User: A loop tryptophan stands out at this site on a bacterial CbrC family protein.
The target: MWIYLKYNPNALFLGVIIKEKTSCPVCKKEREYMYEGPFYAEDNVEGICPWCILDGSATKKYDGEFQDVDSCEEVDKQEYIDELIHRTPGYVGWQQEYWLSHCGDFCAIVQYVGWEEIKHFENELAEDIKKICTEYGLTKQGFQNGLKNEGNLQGYLFECIYCGKHRLLVDSN
The starting minibinder: MAKFTPEDLREALRELQRQLTRELVAAKGRGAVVTRKERAELQKRHAAAFRVLQRALRESEKQ

The predicted pose of the binder on its target:
């Protein structure tokens, strides 16, 4: 994929953008990529291309949002919120999306994860893991055994775009 | 006709999310492997309702 998405650089790997020929409903051009992720709009919209996400034309045309403003951590600038909400493809969670921050800006979502994908980050993620275990009533071993990519307890790995620190979010079905 | 309060609209948004969760659980209970694509399709079906309630909430908070 030929574009850079600040907060979702791996959108093709995550599968929210797929390689499929379609006519974009926004720009009306035949594109080789389309968006398959969440989009909060009153119209039923299919086939938005990644270029119309990045330039903000999709959300302008449909008066829509890719993320909800109440579903993110605090950041230092309103323009970061505008970019996340209007110009960033979402990801697919079991529950409503949530976006983590670090260093005053949103993190980039990197990967859907289970324990096997993040175990080498355990020390870096210790604070997030502690909060998650408290919230879900889990022991550390229960968390490690239960966290599975595509399983009932799903992890979402984020990376600070400034310092590279990893953050972890989870949800369940 | 009675107007919805901001709290009524927040509860409606929470109920919509609980409905999505119930649909995912029901799909899993039928023995189907629920893929991320299938979960994306379920979310898409709820997205319009979410946007309507979200707009109503924002308008209600201005009043």
């Amino acid at each position: 994929m030929w574009i850079y998405l600040k907060y979702n650089p791996n959108a093709l790997f995550l599968g929210v953008i797929i390689k499929e020929k379609t006519s974009c409903p926004v720009c009306k051009k035949e594109r080789e990529y389309m968006y398959e992720g969440p989009f909060y709009a009153e119209d039923n919209v299919e086939g938005i291309c990644p270029w119309c996400i990045l330039d903000g034309s999709a959300t302008k045309k449909y008066d829509g949002e890719f993320q909800d403003v109440d579903s993110c951590e605090e950041v230092d600038k309103q323009e970061y919120i505008d970019e996340l909400i209007h110009r960033t493809p979402g990801y697919v969670g079991w529950q409503q999306e949530y976006w983590l921050s670090h260093c005053g800006d949103f993190c980039a979502i990197v990967q859907y994860v289970g324990w096997e994908e993040i175990k080498h980050f355990e020390n870096e993620l210790a604070e997030d893991i502690k909060k998650i275990c408290t919230e879900y009533g889990l022991t550390k071993q229960g968390f490690q055994n239960g966290l599975k990519n595509e399983g009932n307890l799903q992890g979402y790995l984020f990376e600070c775009i400034y310092c590279g620190k990893h953050r972890l979010l989870v949800d369940s079905n | 006709m009675a107007k919805f309060t901001p709290e009524d609209l927040r509860e409606a948004l929470r109920e919509l999310q609980r409905q999505l969760t119930r649909e995912l659980v029901a799909a899993k209970g039928r023995g189907a492997v629920v893929t991320r694509k299938e979960r994306a399709e379920l979310q898409k079906r709820h997205a319009a309702a979410f946007r309507v309630l979200q707009r109503a909430l924002r308008e209600s908070e201005k009043q």
How are its mutants judged?

Model: Each is compared with the working design, the best so far. All structures and rankings here are computed predictions, with no affinity measured.

User: What does V25L+E41H+K44T do to the binder?

Model: Predicted binding is far weaker. On the second helix, K44 forms a salt bridge with target E46, which threonine cannot replace. That loss is a plausible cause, since binder positions 25 and 41 make little or no contact, but no swap is isolated.

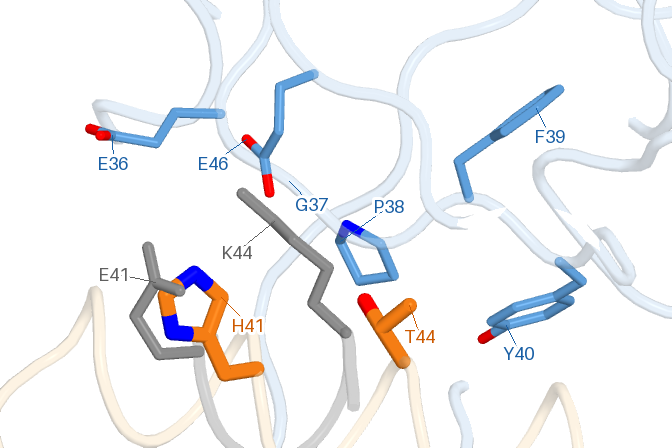
K44T and E41H near target Y40 and E46, with old side chains gray, new ones orange and target residues blue. Here and below, any dashes link polar atoms that lie close in one sampled model; the text counts only contacts that most of the models share.

User: And Q43L+R58N?

Model: It ranks about the same, so the starting design stays. Leucine trades a hydrogen bond to the target's G93 backbone for packing against P38, V92 and G93, while asparagine loses salt bridges to target E65 and D68. Gains and losses may cancel.

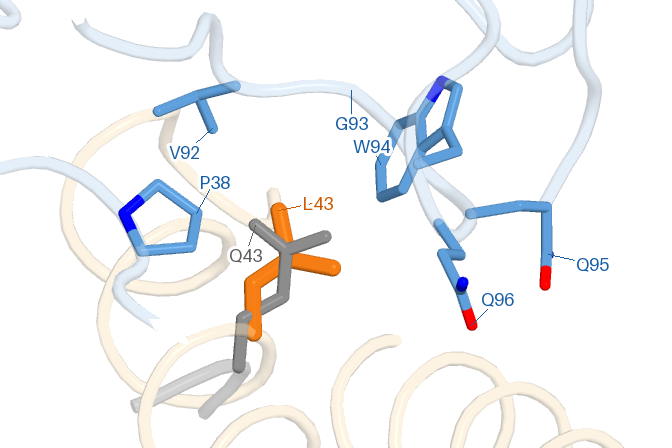
Q43L beside target P38, V92 and G93.

User: What about R39K?

Model: The modelled interaction gets stronger, making this the working design. Arginine rests against target W94; lysine keeps that contact, adds V92 and hydrogen-bonds to the G93 and W94 backbone. Its smaller charged tip may fit this loop better.

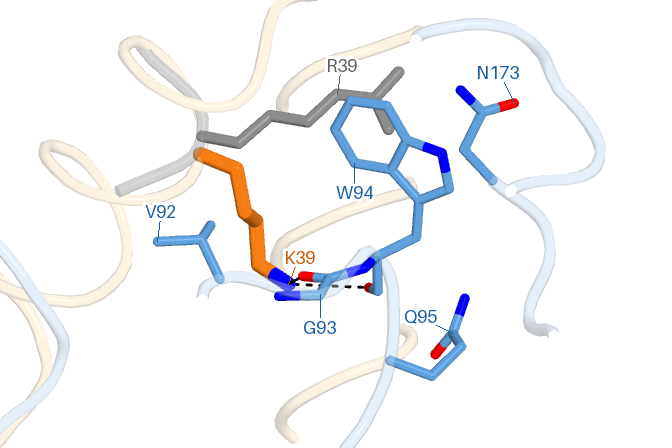
R39K with target V92, G93 and W94.

User: How does Q43L+A47F fare?

Model: It ranks far lower. Binder A47 only grazes the target, whereas phenylalanine presses against its P38, F39 and Y40; the leucine finds no lasting partner. The ring may be too bulky for the helix to sit properly.

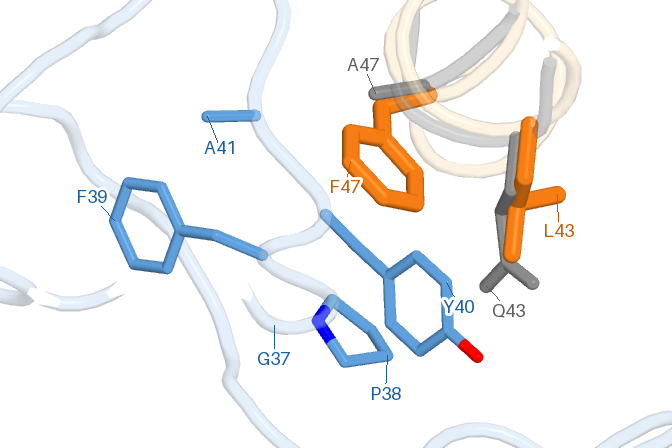
A47F and Q43L near target P38, F39 and Y40.

User: What happens with T21Y+V52N+Q54S?

Model: The modelled interaction gets much weaker. On the first helix, tyrosine reaches target N173 but loses threonine's packing and backbone hydrogen bond with W94. The other swaps give up packing on target E42 and Y40, leaving hydrogen bonds to E42 and D68. Lost packing could explain the drop.

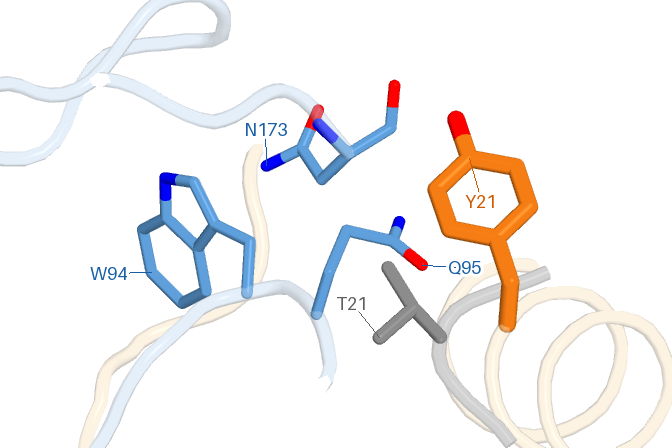
T21Y beside target W94, Q95 and N173.

User: And R10E+K39N+R51K?

Model: Predicted binding is much weaker, and the binder cannot be placed reliably. In the working design, R10 pairs with target D70, K39 lies against the tryptophan loop, and R51 pairs with target D63 and E65. Glutamate could repel D70, though any of the swaps may contribute.

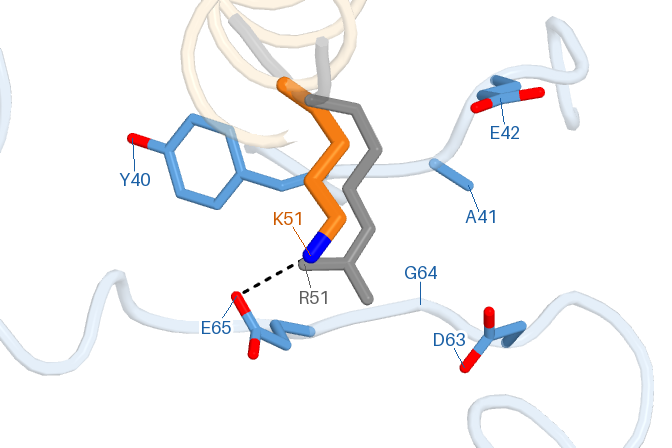
R51K with target Y40, D63 and E65.

User: What comes of A47V+F50Y?

Model: This mutant ranks far lower, with no trustworthy bound arrangement. Both original residues sit by target Y40. A branched valine or an added hydroxyl might crowd that spot, but there are no dependable new contacts to check.

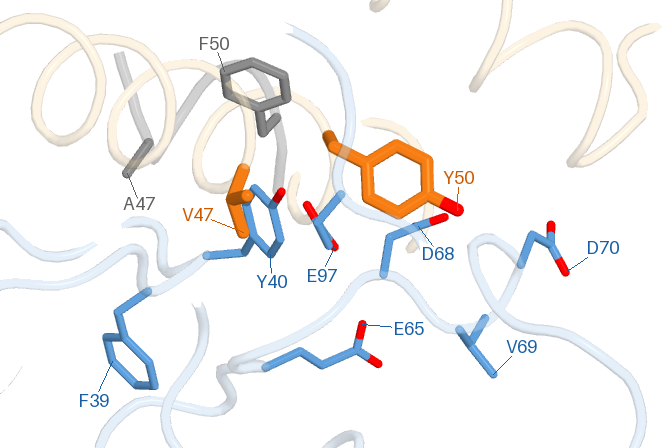
A47V and F50Y overlaid on the earlier pose, near target F39, Y40 and D68.

User: How about R18E+R36L+K44R?

Model: Predicted binding comes out far weaker. Binder R36 has a salt bridge to target E150 and hydrogen bonds to N149 and Q154; leucine packs there but loses those bonds. Binder position 18 also loses its backbone hydrogen bond to target Q95, while R44 keeps the bridge to target E46. The missing polar contacts may be responsible.

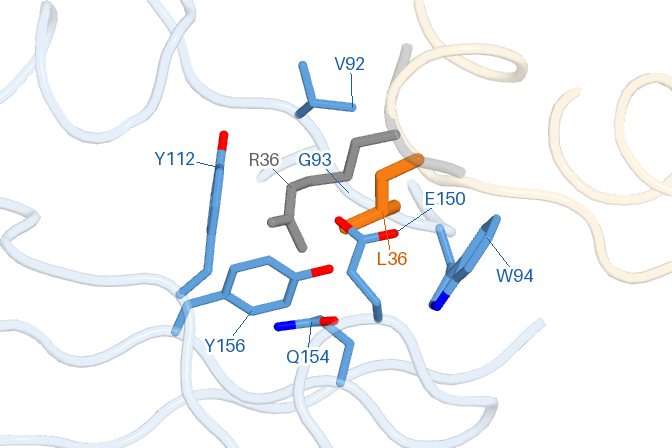
R36L among target V92, W94, E150 and Q154.

User: And K44R+F50E+R51L?

Model: It ranks much lower, and its placement is uncertain. The swaps remove a ring that lies on target Y40 and an arginine paired with target D63 and E65. Adding negative charge while removing positive charge probably suits this acidic patch poorly.

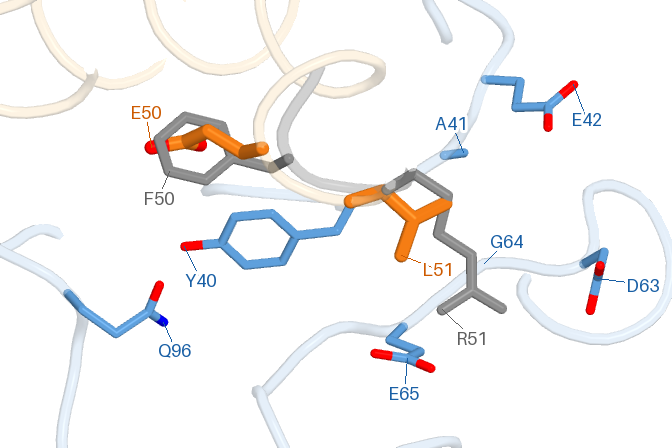
R51L and F50E near target Y40, D63 and E65.

User: What does A40L+R58P do?

Model: The modelled interaction gets weaker. Leucine extends alanine's contact with target V92 to E36, G37 and P38, but proline loses the salt bridge to target E65. Since the earlier mutant containing R58N holds level, proline's tendency to disrupt helices may matter more than the charge.

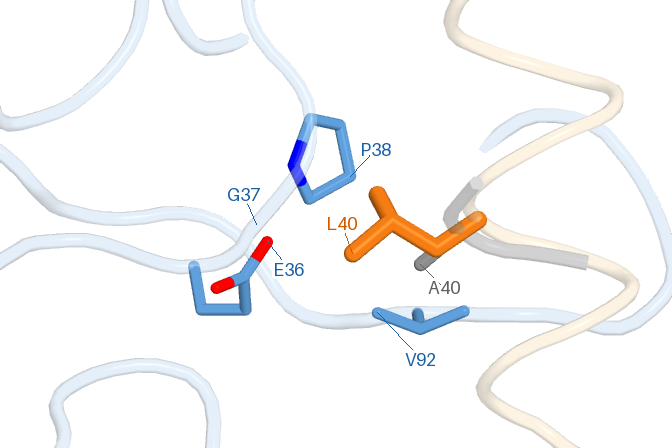
A40L beside target E36, G37, P38 and V92.

User: What about R36H+K44R?

Model: Predicted binding is stronger, and both swaps enter the working design. Histidine gives up the salt bridge to target E150 but still packs against Y112 and E150 and hydrogen-bonds to N149. Binder R44 keeps lysine's bridge to target E46 and adds contacts with E36 and G37, including a backbone hydrogen bond. K44R also appears in lower-ranked mutants, and neither swap can be credited alone.

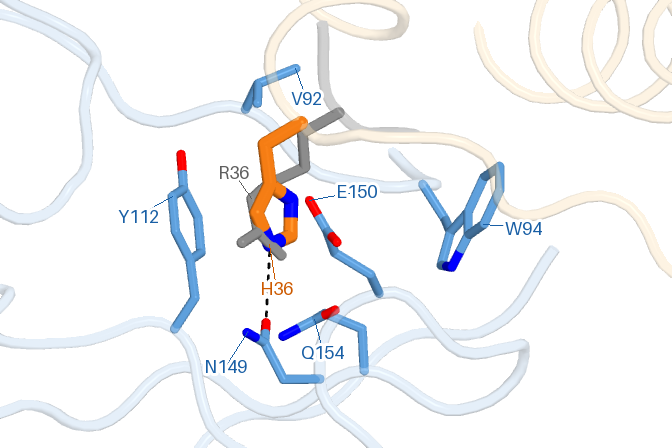
R36H with target Y112, N149, E150 and Q154.

User: How does Q43V+Q54I+R55F compare?

Model: It ranks lower. Valine preserves contact with target P38, and isoleucine keeps Y40 while adding D68. Phenylalanine, however, loses arginine's salt bridges to target E42 and D63, the likeliest cost on such an acidic surface.

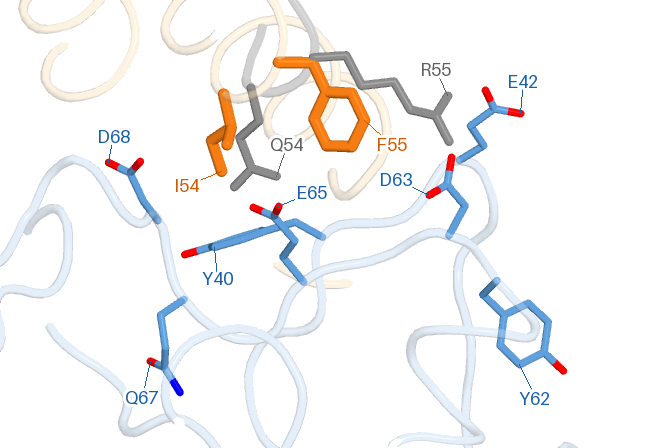
Q54I and R55F near target Y40, E42, D63 and D68.

User: And R51G+Q54R+E61K?

Model: The modelled interaction gets stronger, so all three carry forward. Glycine surrenders extensive packing and salt bridges to target D63 and E65. But binder R54 keeps the Y40 contact and now pairs with target E65 and E97, K61 reaches target D70 where glutamate had no partner, and R58 picks up target D63. Positive charge farther along the helix seems to compensate.

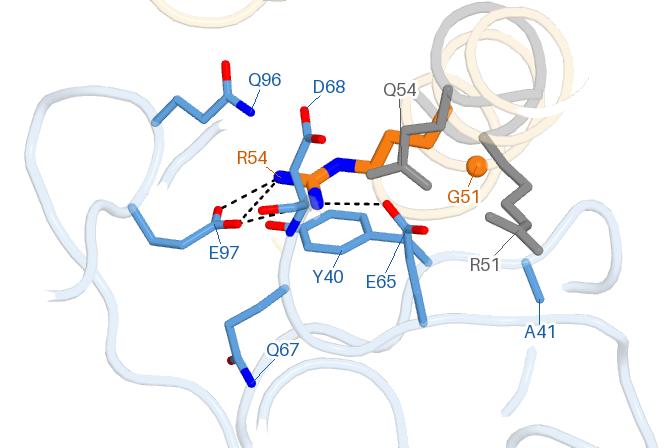
R51G and Q54R with target Y40, E65 and E97.

User: What happens with V34M+A47I+R55M?

Model: Predicted binding is far weaker, without a credible docking position. In the working design, loop residue V34 touches target W94, A47 meets target Y40, and R55 pairs with target E42 and D63. Extra bulk, lost charge or both could be at fault.

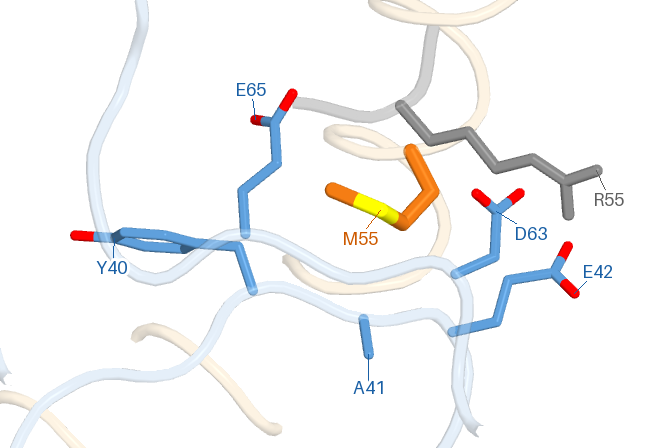
R55M near target E42, D63 and E65.

User: What about A40L by itself?

Model: The ranking is essentially unchanged, and alanine stays. Leucine keeps target V92 and adds V16 and G37, while binder K39 loses its own V92 contact. This tolerance points toward proline as the trouble in A40L+R58P, although the surrounding design differs.

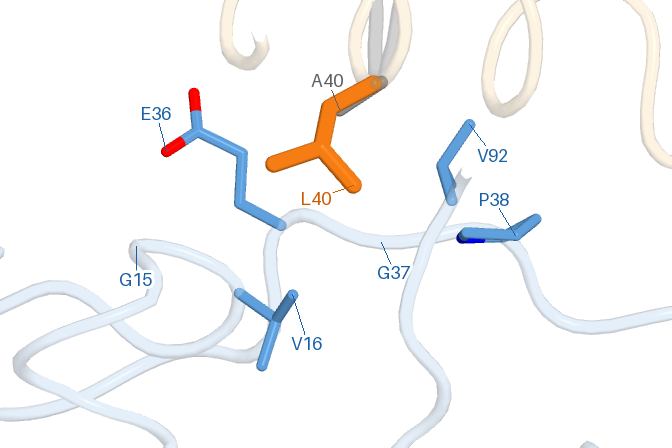
A40L beside target V16, G37 and V92.

User: And R14Q+V25A+A47S?

Model: That mutant ranks far lower. Shortening binder V25 removes its packing against target W94 and N173, and serine only brushes target Y40, where alanine packs. Binder position 14 hardly meets the target either way, so lost nonpolar contact is a reasonable inference.

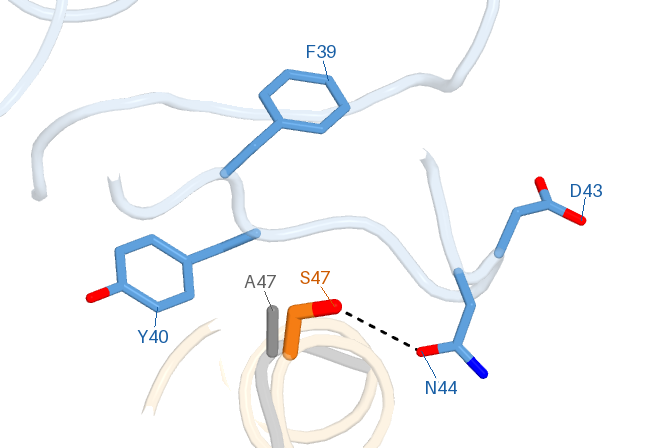
A47S near target F39, Y40 and N44.

User: How does H36R+G51R fare?

Model: The modelled interaction gets much weaker. The restored arginines regain salt bridges to target E150, D63 and E65, although some packing slips elsewhere, so the contacts do not readily explain it. Binder R51 might now compete with R54 and R58 for the same acids.

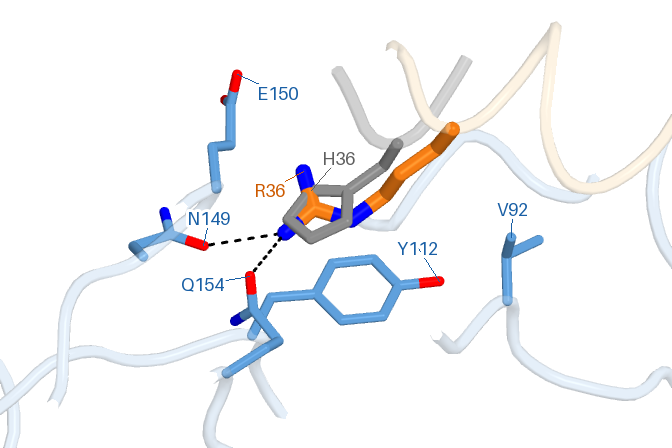
H36R with target Y112, N149, E150 and Q154.

User: What does H36E+K39N do?

Model: It ranks much lower, and no dependable binding geometry emerges. Glutamate would put a negative charge where histidine lies against target E150, and asparagine may be too short to cover target V92 and W94 as lysine does. Their effects cannot be separated.

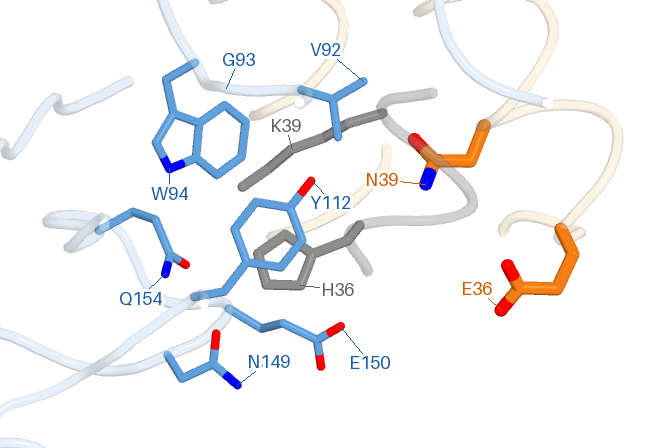
H36E and K39N overlaid on the earlier pose, near target V92, W94 and E150.

User: Which design ranks highest overall?

Model: The one carrying R36H+R39K+K44R+R51G+Q54R+E61K. Its predicted binding is far stronger than the starting design's, and its interface is modelled with confidence.
Its sequence: MAKFTPEDLREALRELQRQLTRELVAAKGRGAVVTHKEKAELQRRHAAAFGVLRRALRESKKQ

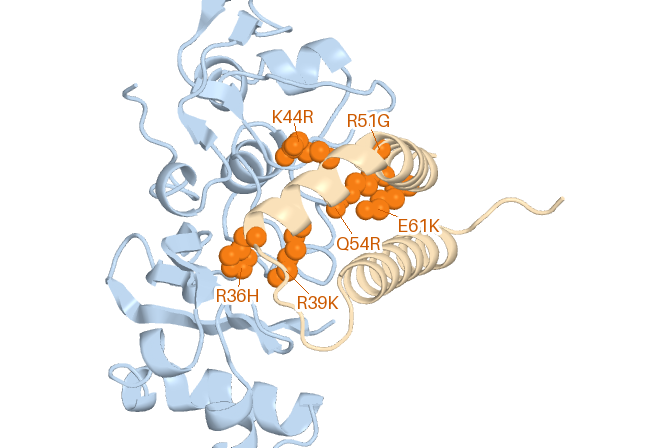
The whole final complex, with the target pale blue, the binder pale orange and side chains changed from the start as orange spheres.

User: So what does this target want from a binder?

Model: The predictions favor close packing around target W94, supplied by binder T21, V25, V34 and K39; lysine at 39 is the only gain traced to a single swap. They also favor a compact polar ring, histidine, at binder position 36 against target Y112, N149 and E150. Beside target Y40, they favor a small alanine at binder 47 and an aromatic phenylalanine at 50.

The target's acids appear to call for well-spaced positive side chains: binder R44 for target E46, R54 for E65 and E97, R55 and R58 around D63, and R10 and K61 for D70. Placement seems to count more than total charge, since restoring arginines at 36 and 51 together ranks far lower.

The predictions argue against acidic swaps facing those acids, replacing binder A47, trimming the packing around the tryptophan, and proline in the second helix. Each of these cautions is inferred from mutants with several swaps.